# Side-chain changes in a nanobody designed against a ParE toxin

Target, the ParE toxin of the parDE type II toxin-antitoxin system of Rubritalea: MADYKLSLLAEEDLISIYAYTYETWGIEQLDTYKGYLTKALEEITADPFGIGSKSRDDLAEGCRTYRVQHHYYVYRVKNSTVETARVLHEYMDFHLQTKESYFPI

Starting nanobody (VHH), numbered sequentially along the chain: QVQLQESGGGLVQAGGSLRLSCAASGSISSFFGVGWYRQAPGKQRELVAVILREIILYADSVKGRFTISRDNAKNTVYLQMDSLRPEDTAVYYCNAAKGVLSTNEYWGQGTQVTVSS

Here is the predicted structure of the unmutated complex.
Amino acid sequence: MADYKLSLLAEEDLISIYAYTYETWGIEQLDTYKGYLTKALEEITADPFGIGSKSRDDLAEGCRTYRVQHHYYVYRVKNSTVETARVLHEYMDFHLQTKESYFPI
Amino acid sequence: QVQLQESGGGLVQAGGSLRLSCAASGSISSFFGVGWYRQAPGKQRELVAVILREIILYADSVKGRFTISRDNAKNTVYLQMDSLRPEDTAVYYCNAAKGVLSTNEYWGQGTQVTVSS
């Protein structure tokens, strides 16, 4: 199984999703949605180029996206590690929200 | 490997208080999240309170009555439970997650809390 890293921005994205979910639907939905996000990252790390993963070299070289509910993981694979730059809501402008410098070091 | 051990459970009358402690066998100060879950007989385990980096969240049923905190110097997480009710009766589990997701998390063995009317 490949390893993973989350950028500081991706962590902040997840924190914002958690806060919004908690404030809007409560702690049970927060727990459920955290499970969806976790399972999706596990699927990505098990098969980073598998079904459900889309090439997005237009965002950054080697960039891929993977949908989970109403959000997308924005990531790439480097040195057998899934590097996640952002976790973006489906309505966001991915080009505006994704830069090469956002990937974790 | 981090091991978590809960303590402080027991039998208490409704309206009473208990303070649960969760001792970690190693440093958890850099962990993203620490929290408490509970499971009543025949029910699914539910999240009670959690510290996610700087954010503290509570289940609606415990807001204003329970307070989660941690002491990084002692590698210990606390749950102060005040104004206890019979419906708070459950096994309480400590949880610690290295990252913002649940992919690297540790669980304690649980401590029984019983609130009598």

The site is mainly helical. One stretch of the target presents E11, L14, I15, Y18 and Y22, another runs from I27 to E42, and strands contribute Y4, L6 and Y73. The starting binder meets the first stretch with F32 in CDR1, several CDR2 residues and V100 in CDR3. Its framework residues L47 and Y37 reach target I27 and D31, while its CDR3 residues 101 to 103 lie around target T38.

All structures here are predicted, and every outcome reflects a computed score for the interface, not a measurement. Each design makes one change to the running best, initially the starting nanobody, and is compared with it.

Design 1. F32L, in CDR1, ranks about the same as the start and is not kept. Phenylalanine rests against target I15 and Y18, whereas leucine only grazes target E11. Binder V100 picks up a contact with I15, which may offset the loss of the ring.

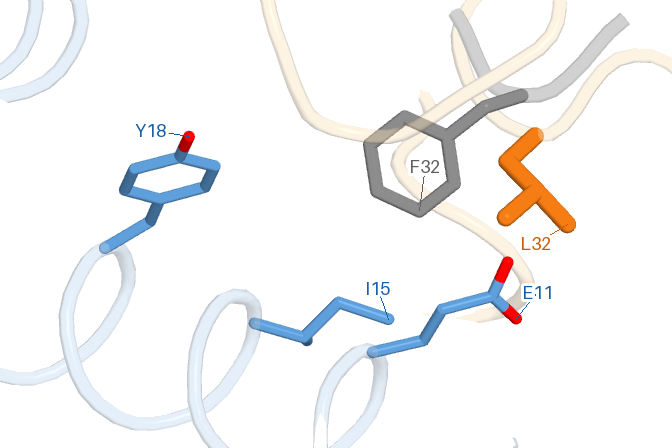
F32L beside target E11, I15 and Y18, with the old side chain in gray, the new one in orange and target residues in blue. In every panel, a dashed line is a polar contact in that particular model; a bond that most other predictions lack is treated as absent in the text.

Design 2. V100D, in CDR3, ranks worse. Valine lies against target L14 and Y18, and its backbone hydrogen-bonds to Y18. With aspartate the binder cannot be placed reliably, so the new contacts are unknown. A carboxylate would plausibly be costly to bury on this nonpolar patch.

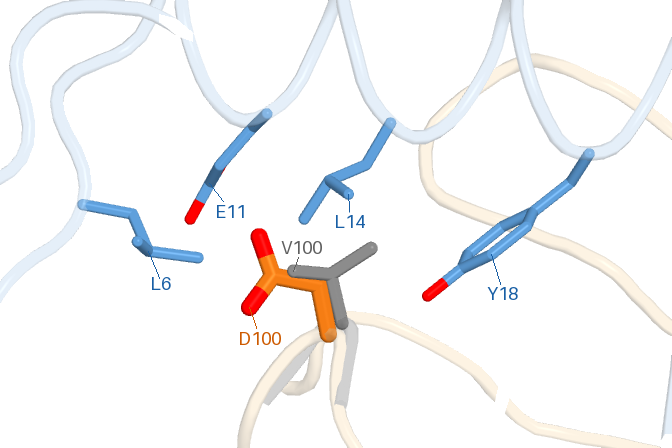
V100D with target L6, E11, L14 and Y18.

Design 3. G33S, in CDR1, is superior by the score and becomes the running best. Neither glycine nor serine makes lasting contact with the target, but framework residues Y37 and L47 of the binder now pack against target D31. The benefit seems indirect, perhaps because serine restricts a backbone that glycine leaves flexible.

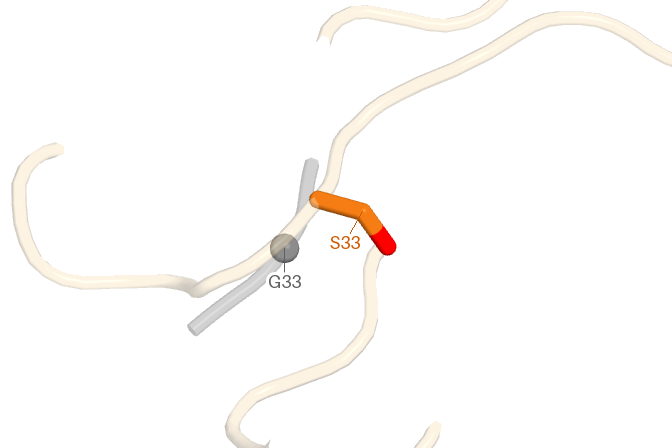
G33S, with no target residue near enough to show.

Design 4. L101W, in CDR3, ranks far worse than the G33S design. Leucine sits among target L14, L37, T38 and L41, while tryptophan lies against target Y18, K34 and T38. Binder V100 loses both its packing and its hydrogen bond with Y18, and binder L47 loses target D31. Binder I55 and S102 gain contacts, but the indole is probably too bulky for the leucine's place and disturbs its neighbour.

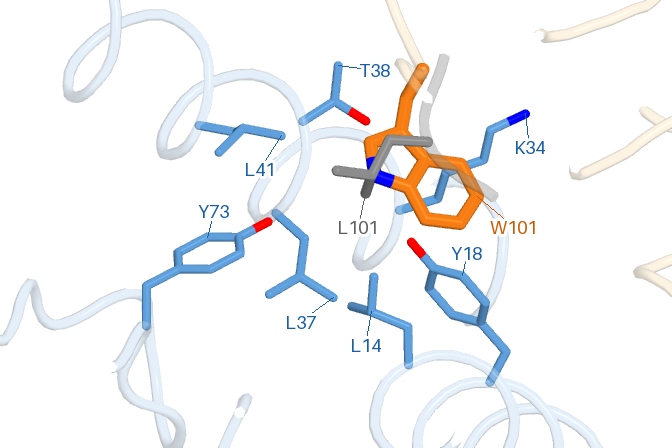
L101W among target L14, Y18, K34, L37, T38 and L41.

Design 5. L52R, in CDR2, is inferior by a wide margin. In the running best this leucine only brushes target L30, and with arginine no dependable pose emerges. So light a contact does not explain the drop, although a long, charged side chain may be hard to accommodate here.

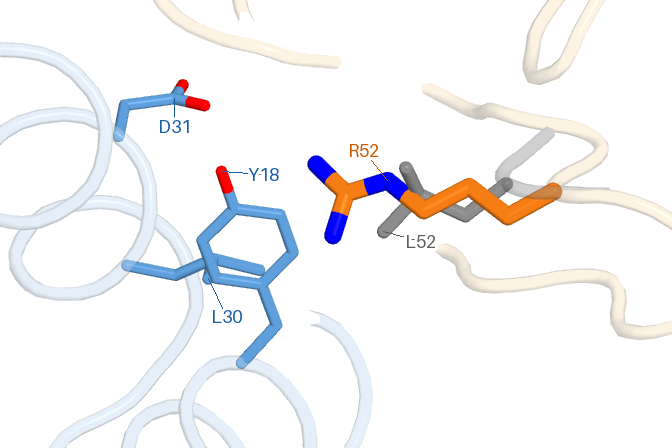
L52R near target Y18, L30 and D31.

Design 6. L101Y ranks worse. The pose shifts, and tyrosine leaves target L14 and L37 to lie against Y4, L41, E42 and T45, hydrogen-bonding to T45 and, through its backbone, to Y4. Binder V100 trades its contacts with target L14 and Y18 for others with Y4 and T38. As with tryptophan, the ring appears not to fit, and the new hydrogen bonds do not make up for the rearrangement.

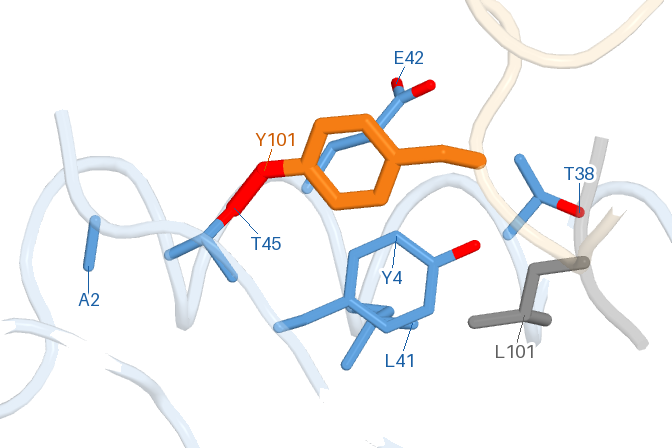
L101Y with target Y4, T38, L41, E42 and T45, the old binder laid onto the new pose.

Design 7. L52T is inferior by the score. The leucine's faint contact with target L30 disappears, and threonine makes no stable contact in its place. Leucine may matter as nonpolar support for surrounding residues, a role that a shorter, more polar side chain would fill poorly.

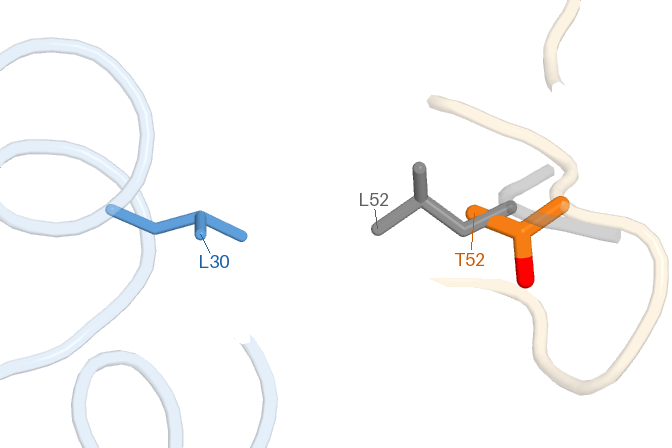
L52T near target L30.

Design 8. V100L ranks much worse. Leucine keeps the valine's contacts with target L14 and Y18, including the backbone hydrogen bond, and adds E11 and I15. Binder F32, however, no longer packs against Y18. The extra carbon may crowd a space that the two binder residues share, so touching more of the target need not mean fitting it better.

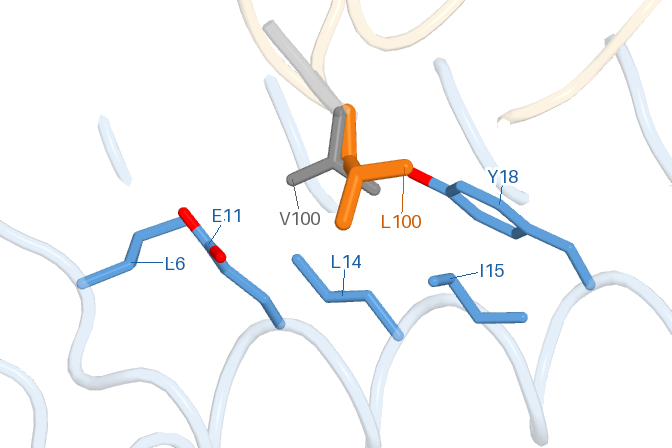
V100L with target E11, L14, I15 and Y18.

Design 9. S102D, in CDR3, leaves the ranking essentially unchanged and is not carried forward. Aspartate retains the serine's packing and backbone hydrogen bond with target T38, and it also lies against target K34 and forms a salt bridge with it. The ion pair may do little more than repay the cost of drawing both charges away from water.

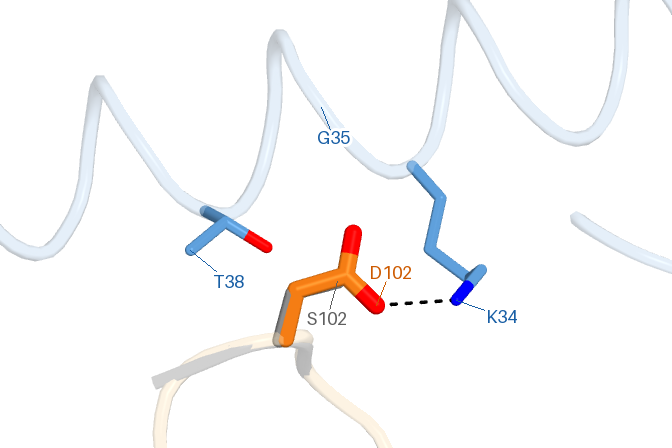
S102D with target K34, G35 and T38.

Design 10. E54T, in CDR2, ranks worse. Neither residue touches the target consistently, so the contacts offer no explanation. An effect on loop shape or overall charge is possible.

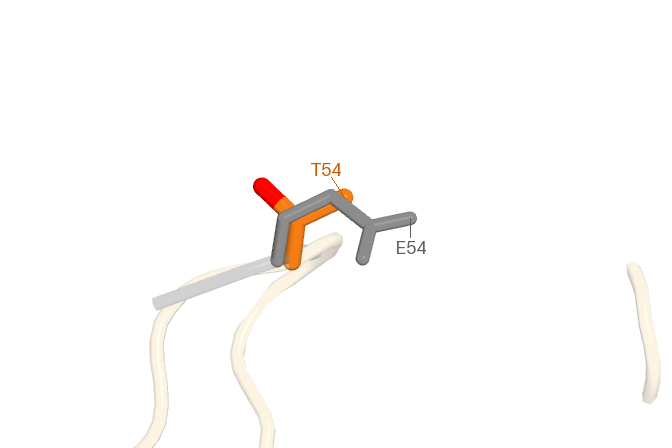
E54T, with no target residue within drawing distance.

Design 11. L52S is greatly inferior by the score. Serine gives up the light touch on target L30, and the losses spread: binder F32 leaves target Y18, and binder Y37 and L47 stop packing against target D31. Together with the arginine and threonine results, this suggests that the leucine helps hold the binding face in shape.

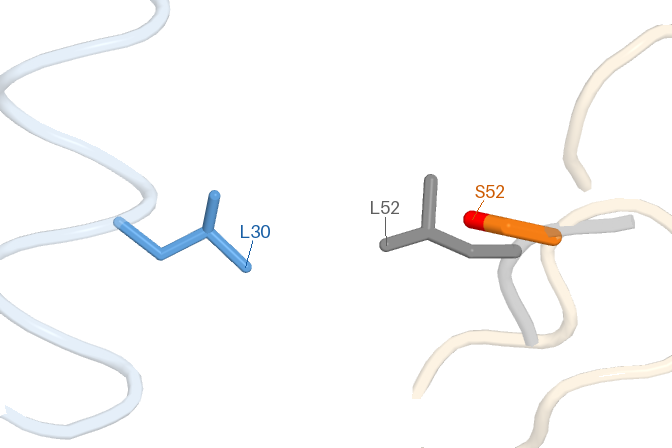
L52S near target L30.

Design 12. Y58G, in CDR2, ranks worse. Tyrosine only skims target Y22 and I27 in the running best, and glycine keeps just a trace of the Y22 contact. Binder I55 gains target I15, but binder Y37 loses its hydrogen bond and packing with target D31. Removing the side chain may loosen the strand and alter how the framework sits.

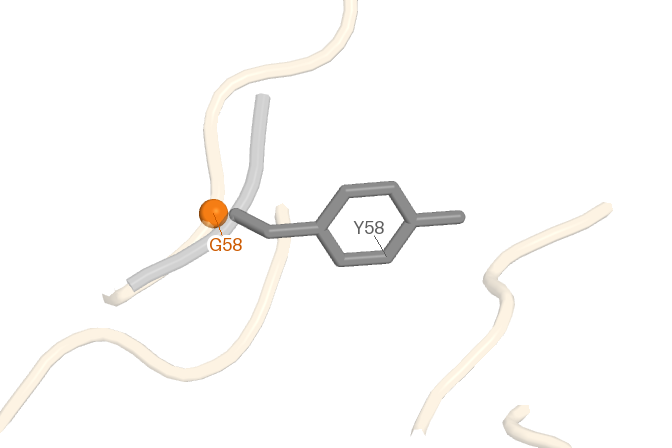
Y58G, the old binder laid onto the new pose, with no target residue near enough to show.

Design 13. V100Q is inferior by the score. Glutamine preserves the backbone hydrogen bond to target Y18 and the contact with L14, but it packs against target E11 in place of Y18. With aspartate and leucine also ranking below valine, the position seems to call for a side chain that is both compact and nonpolar.

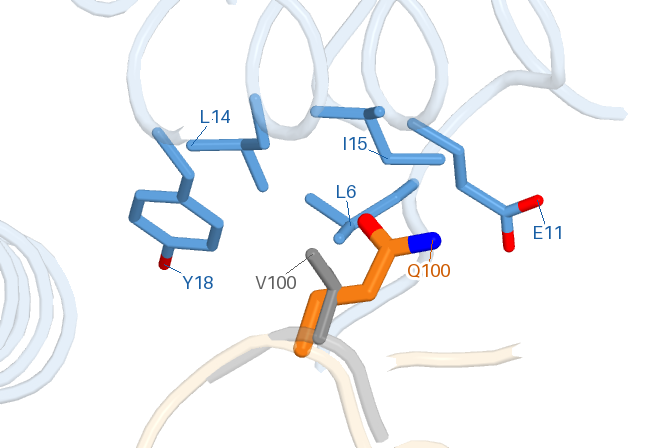
V100Q with target E11, L14, I15 and Y18.

Design 14. S102F ranks far better and becomes the running best, with G33S retained. The backbone hydrogen bond to target T38 remains, while the side chain moves from T38 to target Y18 and K34. An aromatic ring and the methylene chain of a lysine both offer surfaces that suit a phenyl group, which probably accounts for much of the gain. Elsewhere, binder Y37 gains a hydrogen bond to K34, binder V100 reaches target E11, and binder L101 reaches target L6.

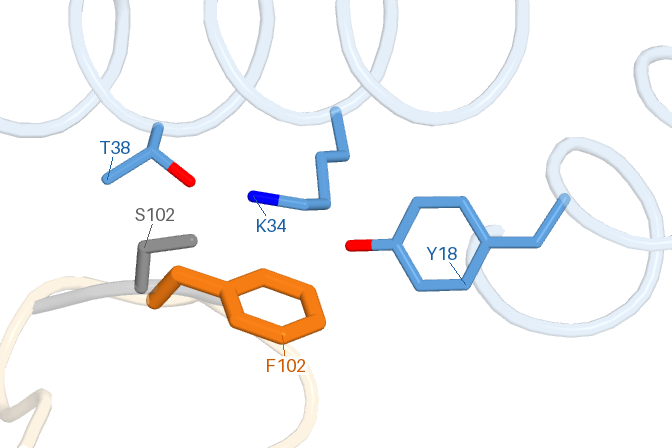
S102F with target Y18, K34 and T38.

Design 15. L57Y, in CDR2, is superior by the score and joins G33S and S102F in the running best. Leucine packs against target Y22 alone, whereas tyrosine spans Y22 and L30. The broader ring presumably covers more of the nonpolar surface at this end of the site.

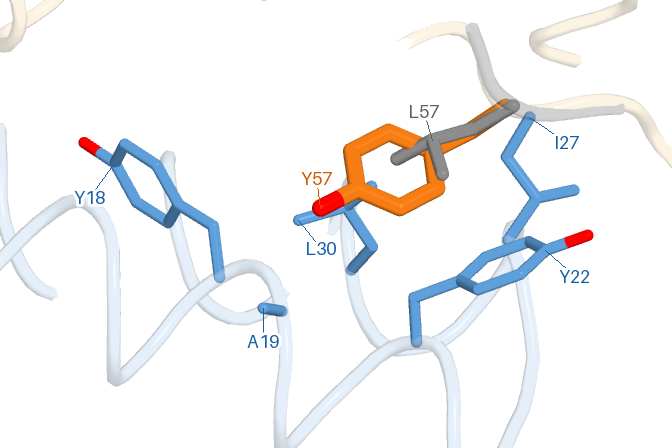
L57Y with target Y18, A19, Y22, I27 and L30.

Design 16. Y58F ranks level with the running best and is not adopted. In this background the hydrogen bond to target Y22 comes from the backbone of binder residue 58, and phenylalanine makes it too. The hydroxyl thus looks dispensable, although the glycine result suggests that the rest of the side chain has a role.

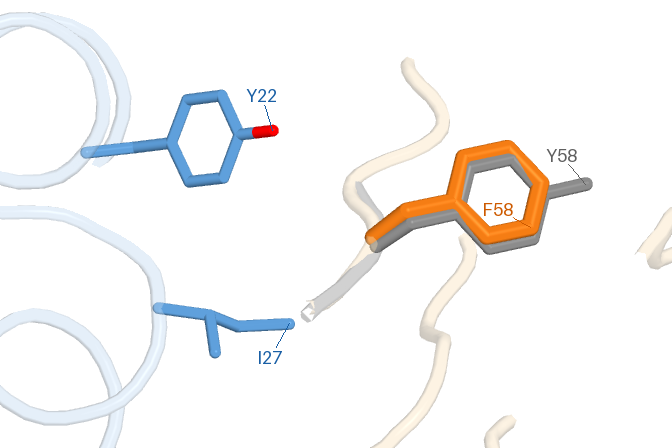
Y58F with target Y22 and I27.

Design 17. L101Q ranks worse. Leucine now occupies a pocket formed by target L6, L14, L37, L41 and Y73. Glutamine keeps L6 and L41, loses the others, and packs against and hydrogen-bonds to target Y4. The backbone hydrogen bond to target T38 passes from binder F102 to Q101. A polar amide is probably a poor match for this largely hydrocarbon lining.

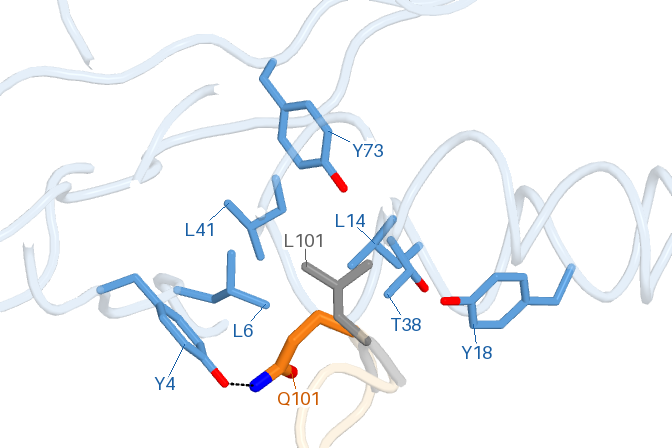
L101Q among target Y4, L6, L14, T38, L41 and Y73.

Design 18. L101M makes no real difference to the ranking, and leucine stays. Methionine retains target L6, L14, L37 and L41, giving up Y73 and adding Y4 and T38. Flexible, nonpolar and close to leucine in volume, it appears to do the same job.

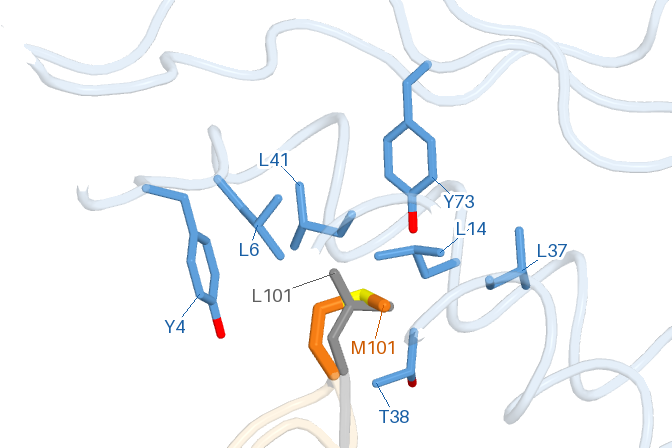
L101M among target Y4, L6, L14, L37, T38, L41 and Y73.

Design 19. L101A also ranks about the same and is not kept. Alanine loses all the leucine's packing and takes over from binder F102 the backbone hydrogen bond to target T38. The contacts do not explain why so much packing can go without penalty. Since glutamine makes the same hydrogen-bond exchange and ranks worse, keeping polar or bulky groups out of the pocket may matter more than filling it, at least with F102 and Y57 present.

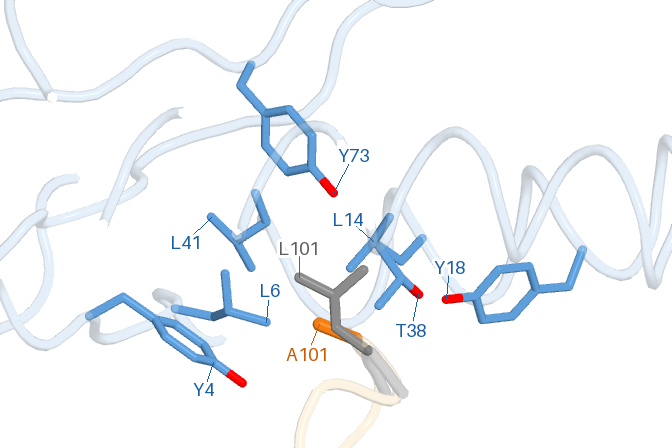
L101A with target Y4, L6, L14, T38, L41 and Y73.

The best design overall is design 15, which carries G33S, L57Y and S102F. It ranks far better than the start, and its interface is predicted with confidence.

Final sequence: QVQLQESGGGLVQAGGSLRLSCAASGSISSFFSVGWYRQAPGKQRELVAVILREIIYYADSVKGRFTISRDNAKNTVYLQMDSLRPEDTAVYYCNAAKGVLFTNEYWGQGTQVTVSS

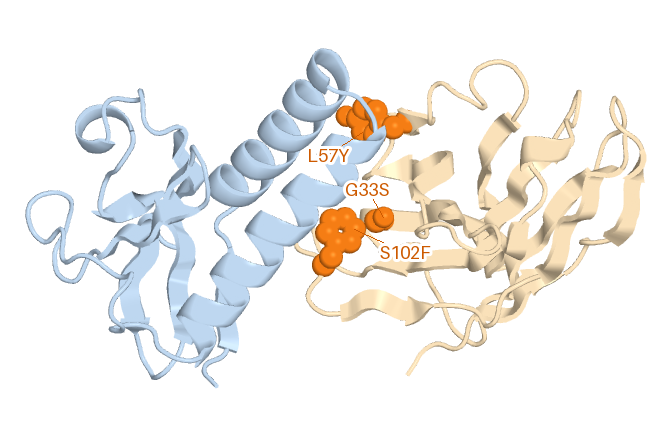
The final complex, with the target in pale blue, the binder in pale orange and the side chains that differ from the start as orange spheres.

For this target, the predictions favor nonpolar side chains of well-matched size around Y18. In the binder, that means phenylalanine at 102 against target Y18 and K34, a compact valine at 100 beside target L14, and tyrosine at 57 across target Y22 and L30. At binder position 101, leucine, methionine and alanine rank alike. The predictions also favor leucine at 52, an aromatic residue at 58, serine at 33 and glutamate at 54, though the last two seem to act indirectly.

Polar contacts surround this core in the final model. The backbones of binder residues 58, 100 and 102 hydrogen-bond to target Y22, Y18 and T38, respectively. Binder Y37 hydrogen-bonds to target D31 and K34, and binder T103 to target Y4, while binder R53 and E105 form salt bridges with target E12 and K34. These side chains are not varied, so their individual worth is unknown.

The predictions argue against large rings or a polar amide at binder position 101, longer or charged side chains at 100, polar or charged replacements at 52, and glycine at 58. An added hydrogen bond or salt bridge is not enough in itself: the changes that rank better extend aromatic packing or appear to steady the existing fit.